The binder covers a patch of strands and adjoining loops on a DUF3168 domain-containing protein from Methylocystaceae, a surface where arginine and lysine lie among hydrophobic and small polar side chains. The binder itself is an 86-residue minibinder. Every structure and binding effect described here is computed, not measured.

Target sequence: MAHPTVISAVTSRLETYWGERSAVFAPNVEGDAPEDGSPYVKLQFPASDQGRPIVNRRLYREEGGFRVVIAVEIGEGLAKASAWAEDIKSLFRDRKFSGVRTFVPGDIYVGDENSDGNYFVTALTVPYAFTFTG

Starting binder, the first lead: DEDYIQLNVDPDYIFKQMEKYYNDYDNPLSAYDPEDPVFRRIVRLTKELTRGKPVPVTVVAKRIKRRMGKKASYDEILNIIYALLN

A model of the two together, with the target as the first chain:
């Protein structure tokens, strides 16, 4: 599971730079899909193989990835999802914030949570590293 | 067992060197942007507070936290201090 500081930092960055464009849901936020069918993005921190090599006596490094789920109106399809994905990739491509280093985001793909027909759901994964004291 | 820090190097030299190591994944300082004002202030305060003698890391971190208030968490400060010790 991702370090709480990573979750907080990534969530804060997405809220800061994206929150005016759509609803943003963190993994622990109730009410995932808006009832009015409006588009949204959602953060997920799936369980992953997180190596924690000791950098020095007190420093550890967490390595992992987080998912950004992009849910757009069903009629907007891949065109809107792809456009939003490119903007979100730019937000996280090769960035450093709050001790989190994000690398190159992966390509958009159709999400496992394709919904009941109200949304076209896609996702992308952002690899990251985080350095912390033990 | 208590760690100590004395930062003997000019912070500006550190920031310049970090540009060389921007993508050096094995260097803990590569986690930070040398232009980030919060990071820069923590490094400068570390230099100031350890001028003349080694100081326990926890003491330095607490003093920096007091000066920075809400702008940085204790854990952020501690992480940076240990990155500087590398």
């Amino acid at each position: 599971m991702a370090h709480p500081t990573v979750i907080s930092a990534v969530t804060s960055r997405l809220e800061t730079y994206w929150g005016e464009r759509s609803a943003v849901f963190a993994p622990n936020v109730e009410g995932d899909a808006p009832e009015d069918g409006s588009p949204y993005v959602k953060l997920q921190f799936p369980a992953s193989d997180q190596g924690r090599p000791i950098v020095n006596r007190r420093l550890y490094r967490e390595e992992g990835g987080f998912r950004v789920v992009i849910a757009v109106e069903i009629g907007e399809g891949l065109a809107k999802a792809s456009a939003w994905a490119e903007d979100i990739k730019s937000l996280f491509r090769d960035r450093k914030f709050s001790g989190v280093r994000t690398f190159v985001p992966g390509d958009i793909y159709v999400g496992d949570e394709n919904s009941d027909g109200n949304y076209f759901v896609t996702a992308l994964t952002v690899p990251y590293a985080f350095t912390f004291t033990g | 067992d208590e760690d100590y820090i004395q930062l003997n190097v000019d912070p500006d030299y550190i920031f310049k060197q970090m540009e060389k190591y921007y993508n050096d994944y094995d260097n803990p300082l590569s986690a930070y942007d040398p232009e980030d004002p919060v990071f820069r202030r923590i490094v400068r305060l570390t230099k100031e507070l350890t001028r003349g003698k080694p100081v326990p890391v926890t003491v330095v971190a607490k003093r920096i936290k007091r000066r920075m208030g809400k702008k940085a968490s204790y854990d952020e400060i501690l992480n940076i201090i240990y990155a500087l010790l590398n």

Is the binder predicted to bind better with valine in place of Ala31 and phenylalanine in place of Tyr82? No, worse. In the starting design, loop residue Ala31 only grazes the target, while Tyr82, on helix 4, rests against the target's Arg58, Leu59 and Thr133. The new design cannot be placed reliably on the target, so neither the added bulk nor the missing hydroxyl can be singled out.

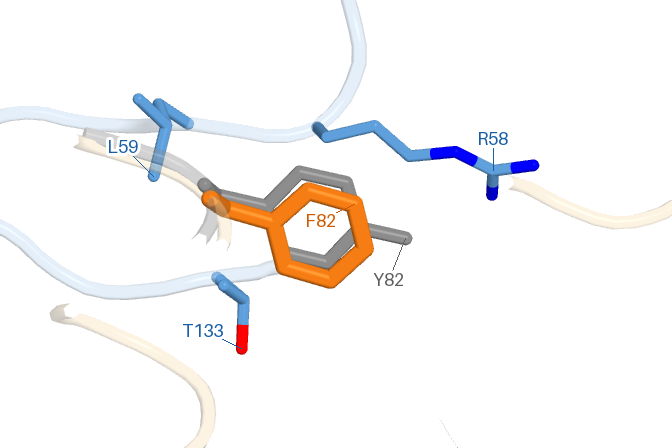
Phenylalanine (orange) in place of Tyr82 (gray), with the target's Arg58, Leu59 and Thr133 (blue). Here and below, any dashes link polar atoms that lie close in one sampled model; a bond that most other predictions lack is treated as absent in the text.

Might a design with asparagine in place of Asp3 and phenylalanine in place of Leu78 bind more poorly? Yes, far poorer binding is expected. Loop residue Asp3 forms salt bridges with the target's Arg57 and Arg58, and Leu78, on helix 4, lies against its Thr133. Neutral asparagine cannot form a salt bridge, which may contribute, but no dependable model of the new complex emerges.

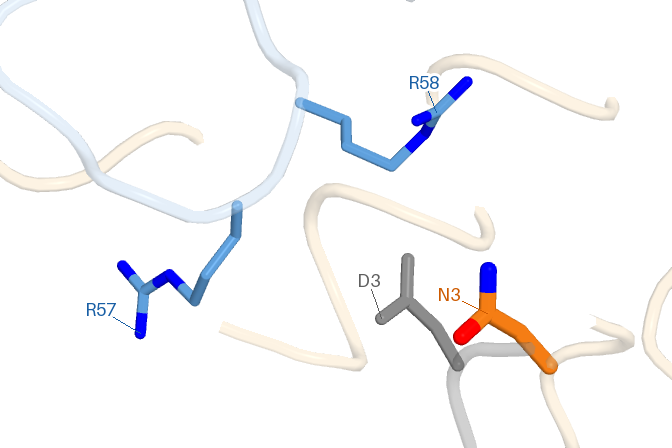
Asparagine in place of Asp3, with the target's Arg57 and Arg58.

Is predicted binding diminished with tryptophan in place of Pro28, lysine in place of Ser30 and threonine in place of Asn79? Yes, greatly. In the binder's loop, Pro28 sits against the target's Val55 and Leu59, and Ser30 makes a backbone hydrogen bond to its Lys96. Asn79, on helix 4, meets the target's Phe132 and hydrogen-bonds to Thr133. The new design's placement is uncertain, and any of these changes could be responsible.

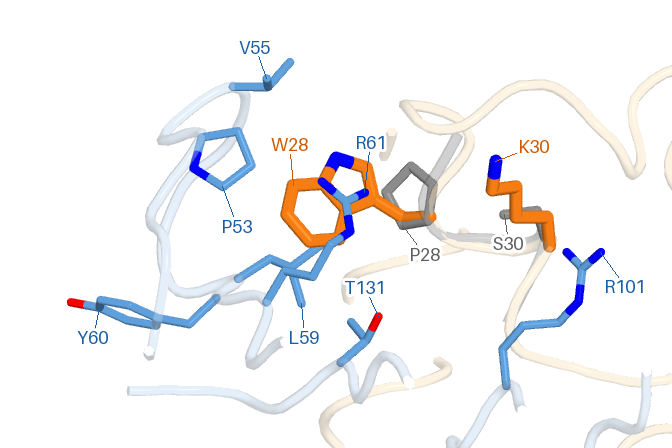
Tryptophan in place of Pro28 and lysine in place of Ser30, with target residues including Val55, Leu59, Arg61 and Arg101.

Would the binder bind better or worse with phenylalanine in place of Tyr22 and serine in place of Asp26? Worse, the prediction suggests. Both are loop positions: Tyr22 leans on the target's Lys96 and makes backbone hydrogen bonds to Lys96 and Arg101, while Asp26 brushes its Val55 and Arg61. Without a trustworthy arrangement of the new complex, the loss goes unexplained.

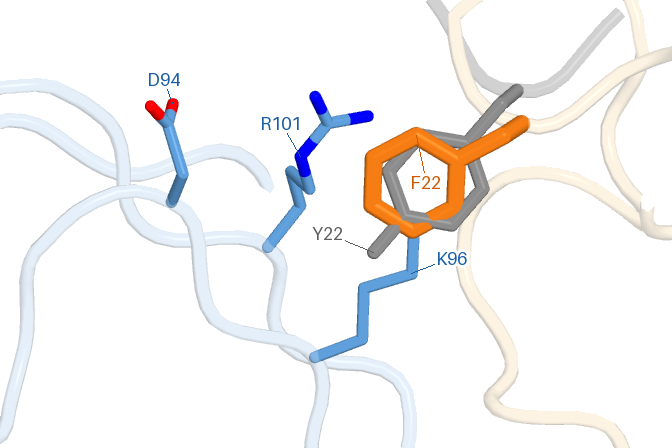
Phenylalanine in place of Tyr22, with the target's Asp94, Lys96 and Arg101.

Are proline in place of Tyr25 and tyrosine in place of Glu76 tolerated without loss of predicted affinity? Yes, and it even improves. Loop residue Tyr25 packs against the target's Arg61, Phe103 and Ala129 and hydrogen-bonds to Arg61 and Glu63, whereas proline merely skims its Ile54 and Arg61. On helix 4, Tyr76 settles against the target's Ser98, which glutamate hardly reaches. That packing, or a stiffer loop, may outweigh the lost contacts. This design becomes the current lead.

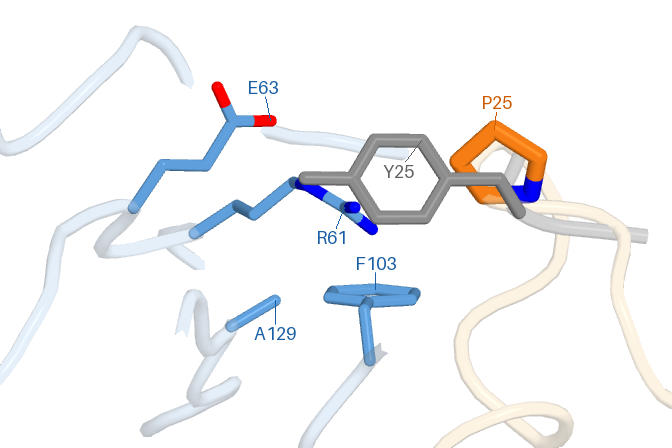
Proline in place of Tyr25, with the target's Arg61, Glu63, Phe103 and Ala129.

Does modelled binding improve with glutamine in place of Asn23 and asparagine in place of Asp26? No, it worsens. Loop residue Asn23 hydrogen-bonds to the target's Arg101, but the longer glutamine scarcely touches it. Position 26 grazes the target's Ile54 either way, and the binder's Tyr32 loses its packing against target Gly99. The lost contacts may matter, as may the removal of negative charge near a basic surface.

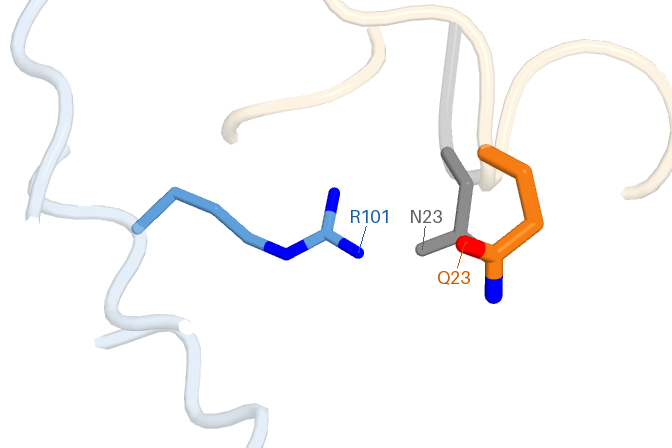
Glutamine in place of Asn23, with the target's Arg101.

Might poorer binding be expected with alanine in place of Pro25 and phenylalanine in place of both Tyr76 and Leu78? No; predicted binding is similar, and the current lead stays. Alanine, like proline, makes little contact. Phe76 and Phe78 preserve the packing against the target's Ser98 and Thr133, respectively, and the binder's Asp3 gains a salt bridge to target Arg57. The hydroxyl of Tyr76 seems dispensable, at least in this combination.

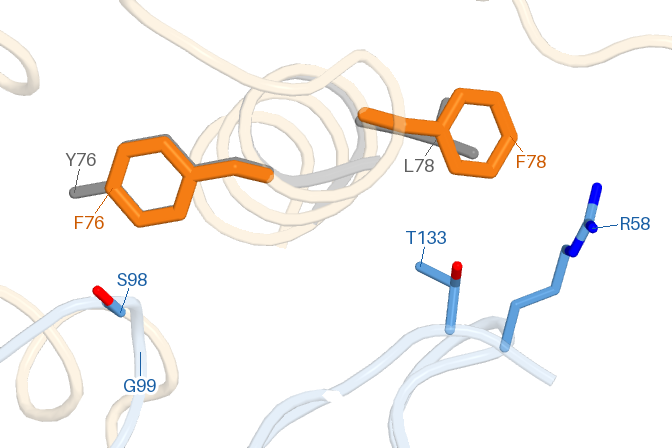
Phenylalanine in place of both Tyr76 and Leu78, with the target's Arg58, Ser98, Gly99 and Thr133.

Is computed binding diminished with leucine in place of Ala31 and methionine in place of Asn79? Yes, diminished. Where alanine makes only glancing contact, leucine presses against the target's Arg101, Ala129, Phe130 and Thr131, and the binder's Tyr22 gains a hydrogen bond to target Asp94. Methionine lies against the target's Phe132 and Thr133 but gives up asparagine's hydrogen bonds to the Thr133 backbone and side chain. The extra packing may not repay that loss.

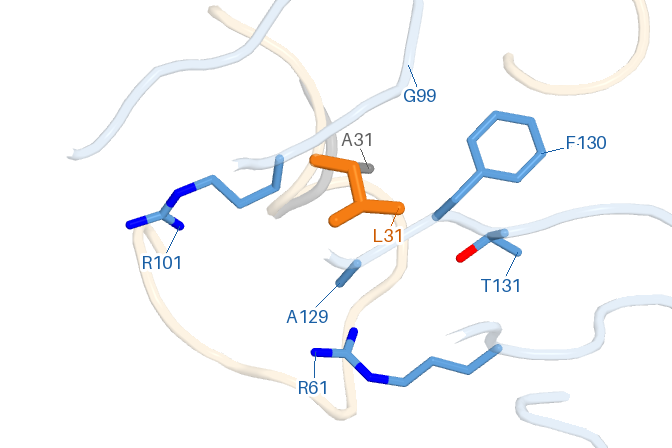
Leucine in place of Ala31, with target residues including Arg101, Ala129, Phe130 and Thr131.

Would binding be better or worse with tryptophan in place of Asp26 and threonine in place of Tyr32? Far worse, by prediction. Asp26 has little contact to lose, while loop residue Tyr32 covers the target's Gly99 and makes a backbone hydrogen bond to its Lys96. Threonine may be too small to cover the backbone that glycine leaves exposed, but the design finds no convincing position on the target, and tryptophan could equally be at fault.

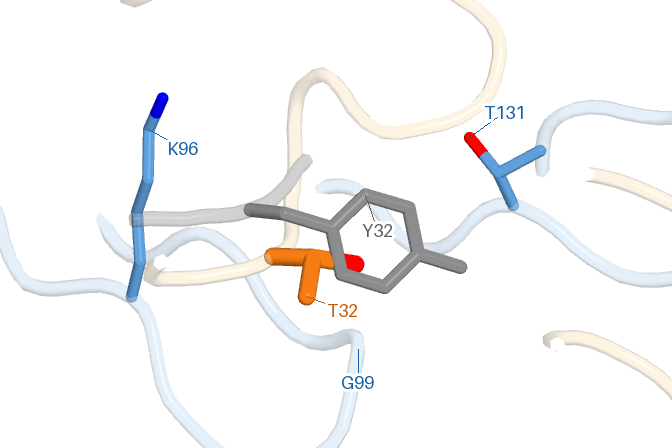
Threonine in place of Tyr32, with the target's Lys96, Gly99 and Thr131.

Are aspartate in place of Tyr22 and glutamine in place of Asn86 tolerated? Yes, with predicted affinity about unchanged. Aspartate trades tyrosine's packing and backbone hydrogen bond at the target's Lys96 for salt bridges with its Lys96 and Arg101. The binder's last residue trades packing against target Val55 for a hydrogen bond to Asn56, and its Ser30 gains a backbone hydrogen bond to target Arg101. Gains and losses may cancel, and neither change is kept.

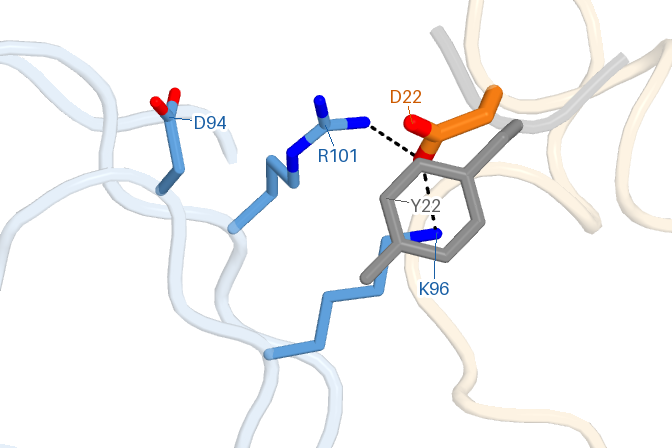
Aspartate in place of Tyr22, with the target's Asp94, Lys96 and Arg101.

Is the binder expected to bind better with glutamate in place of Pro25 and threonine in place of Ala31? Yes, better. Both positions go from faint to substantial contact. Glu25 forms salt bridges with the target's Arg61 and Arg101, makes a backbone hydrogen bond to Arg61 and meets Phe103. Thr31 hydrogen-bonds to the target's Gly99 backbone and fits against its Arg101 and Ala129. The binder's Ser30 also gains a hydrogen bond to target Arg61, although Tyr82 slips off target Leu59. An acid between arginines and a compact hydroxyl beside exposed backbone plausibly both help, and both join the current lead.

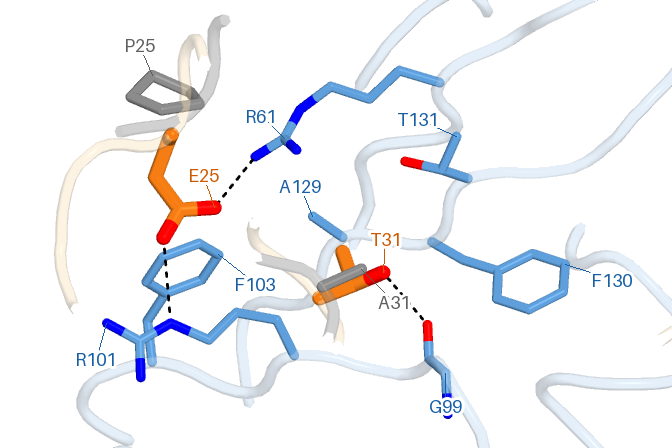
Threonine in place of Ala31 and glutamate in place of Pro25, with target residues including Arg61, Gly99, Arg101 and Phe103.

Might the binder bind more poorly with aspartate in place of Ser30, glutamine in place of Thr31 and leucine in place of Asp75? Yes, much poorer binding is expected. Asp30 loses serine's hydrogen bond to the target's Arg61 and pairs with its Lys96 and Arg101, while the binder's Glu25 loses its own bridge to Arg101. Gln31 keeps the bond to target Gly99 but leaves Arg101 and Ala129 to pack against and hydrogen-bond with Thr131. On helix 4, Asp75 has no steady target contact, and leucine only brushes the target's His3, Thr5 and Thr133.

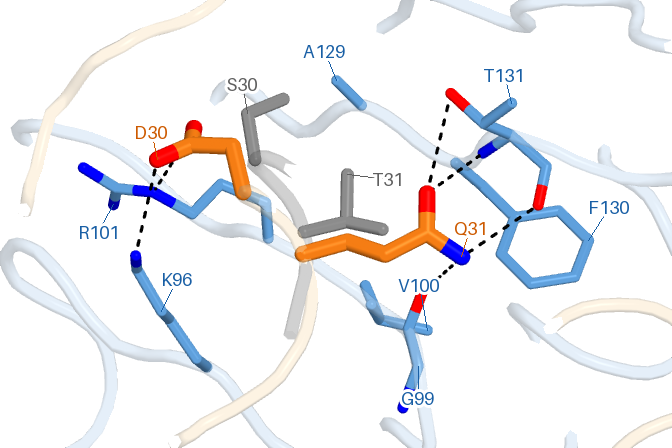
Glutamine in place of Thr31 and aspartate in place of Ser30, with target residues including Lys96, Gly99, Arg101 and Thr131.

Is predicted binding diminished with just aspartate in place of Ser30 and glutamine in place of Thr31? Yes, though less severely. Both residues make the same contacts as in the previous design, Glu25 again loses target Arg101, and the binder's Tyr22 loses its backbone bond to target Lys96. Asp30 may compete with Glu25 for the same arginine. The comparison also suggests that Leu75 adds harm of its own, perhaps by leaving a hydrophobic side chain largely exposed.

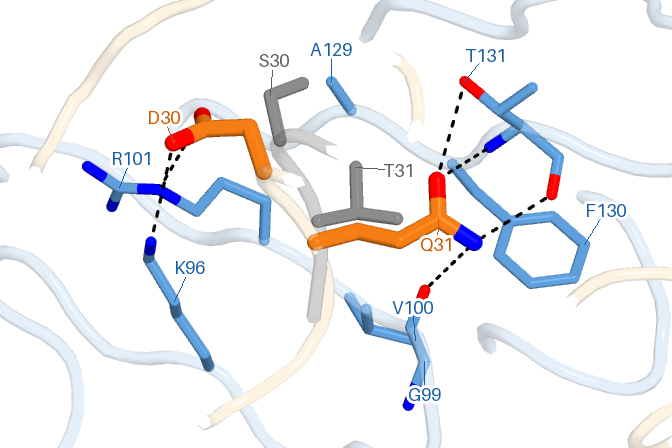
Glutamine in place of Thr31 and aspartate in place of Ser30, with target residues including Lys96, Arg101, Ala129 and Thr131.

Would the binder fare better or worse with glutamine in place of Thr31 and methionine in place of Asn79? Its computed binding is far worse. Glutamine again shifts its packing to the target's Thr131, and methionine lies against the target's Phe130 and Phe132 without hydrogen-bonding to Thr133. The binder's Glu25 loses its bridge to target Arg101 and its packing with Phe103, and Ser30 loses its bond to target Arg61. Disturbing the loop and helix 4 together may explain the size of the drop.

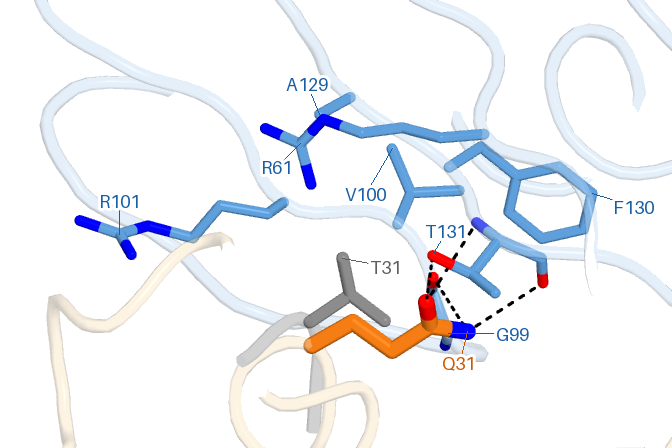
Glutamine in place of Thr31, with target residues including Arg61, Gly99, Arg101 and Thr131.

Are proline in place of Glu25 and glutamine in place of Thr31 tolerated without loss of modelled affinity? No, some is lost. Proline has neither a charge nor a backbone NH, and it forfeits glutamate's bonds to the target's Arg61 and Arg101. The binder's Ser30 lets go of Arg61 too. Gln31 hydrogen-bonds to the target's Gly99 and Thr131, and Tyr82 regains target Leu59, as in the other Gln31 designs, but this apparently does not compensate.

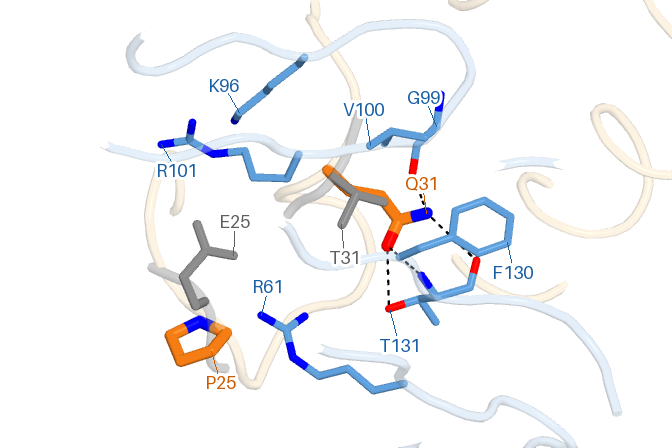
Glutamine in place of Thr31 and proline in place of Glu25, with target residues including Arg61, Gly99, Arg101 and Thr131.

Does predicted binding improve with lysine in place of Glu48, asparagine in place of Leu78 and tryptophan in place of Leu85? Yes, it does. Near the binder's end, Trp85 lies against the target's Asn56 and Arg58, where leucine has no lasting contact; a broad ring generally suits such flat amide and guanidinium groups. Asn78 replaces packing against target Thr133 with a hydrogen bond, and Tyr82 recovers target Leu59. Position 48, on helix 2, has no steady target contact either way. The credit cannot be divided, and all three changes are kept.

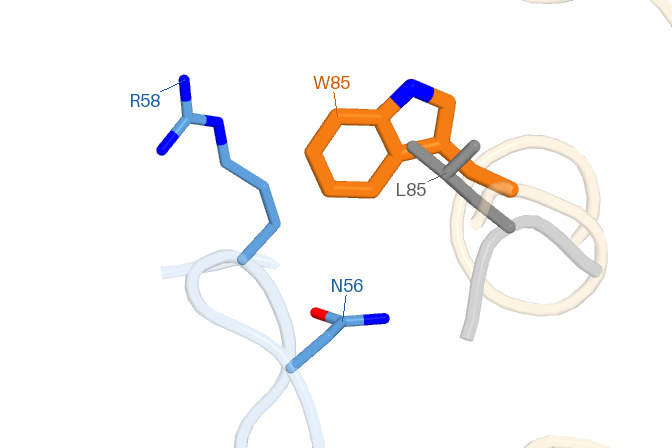
Tryptophan in place of Leu85, with the target's Asn56 and Arg58.

This design is the best overall, with predicted binding far better than the start's and a confidently modelled interface. It carries forward Glu25, Thr31, Lys48, Tyr76, Asn78 and Trp85.

Final binder: DEDYIQLNVDPDYIFKQMEKYYNDEDNPLSTYDPEDPVFRRIVRLTKKLTRGKPVPVTVVAKRIKRRMGKKASYDYINNIIYALWN

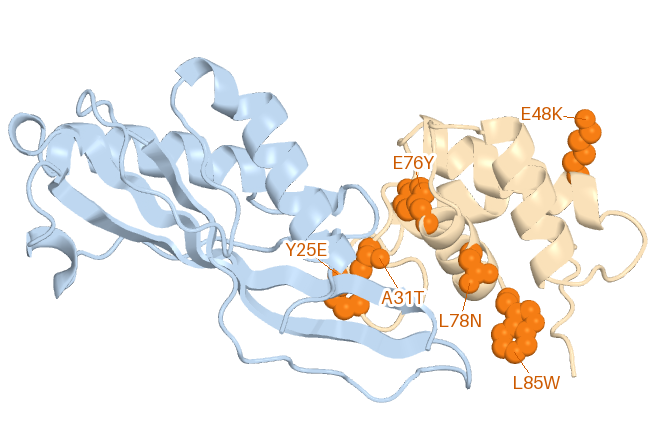
The whole final complex, with the target pale blue, the binder pale orange and the side chains that differ from the start as orange spheres.

The predictions favor a binder that holds this target with both a loop and a helix. In the loop, they favor glutamate at 25, between the target's Arg61 and Arg101, and a compact threonine at 31, beside its Gly99 backbone. The binder's Asn23, Pro28, Ser30 and Tyr32 supply the surrounding contacts. Along helix 4 and beyond, they favor an aromatic ring at 76 against target Ser98, asparagines at 78 and 79 to hydrogen-bond with target Thr133, and aromatics at 82 and 85 against target Arg58, which also pairs with the binder's Asp3.

The changes to avoid, though mostly judged in combination, are glutamine or leucine at 31, a charge at 30, leucine at 75, and the loss of Asn79, Asp3 or Asp26. On this surface, extra contacts often fail to improve predicted binding when they come at the expense of existing hydrogen bonds and salt bridges.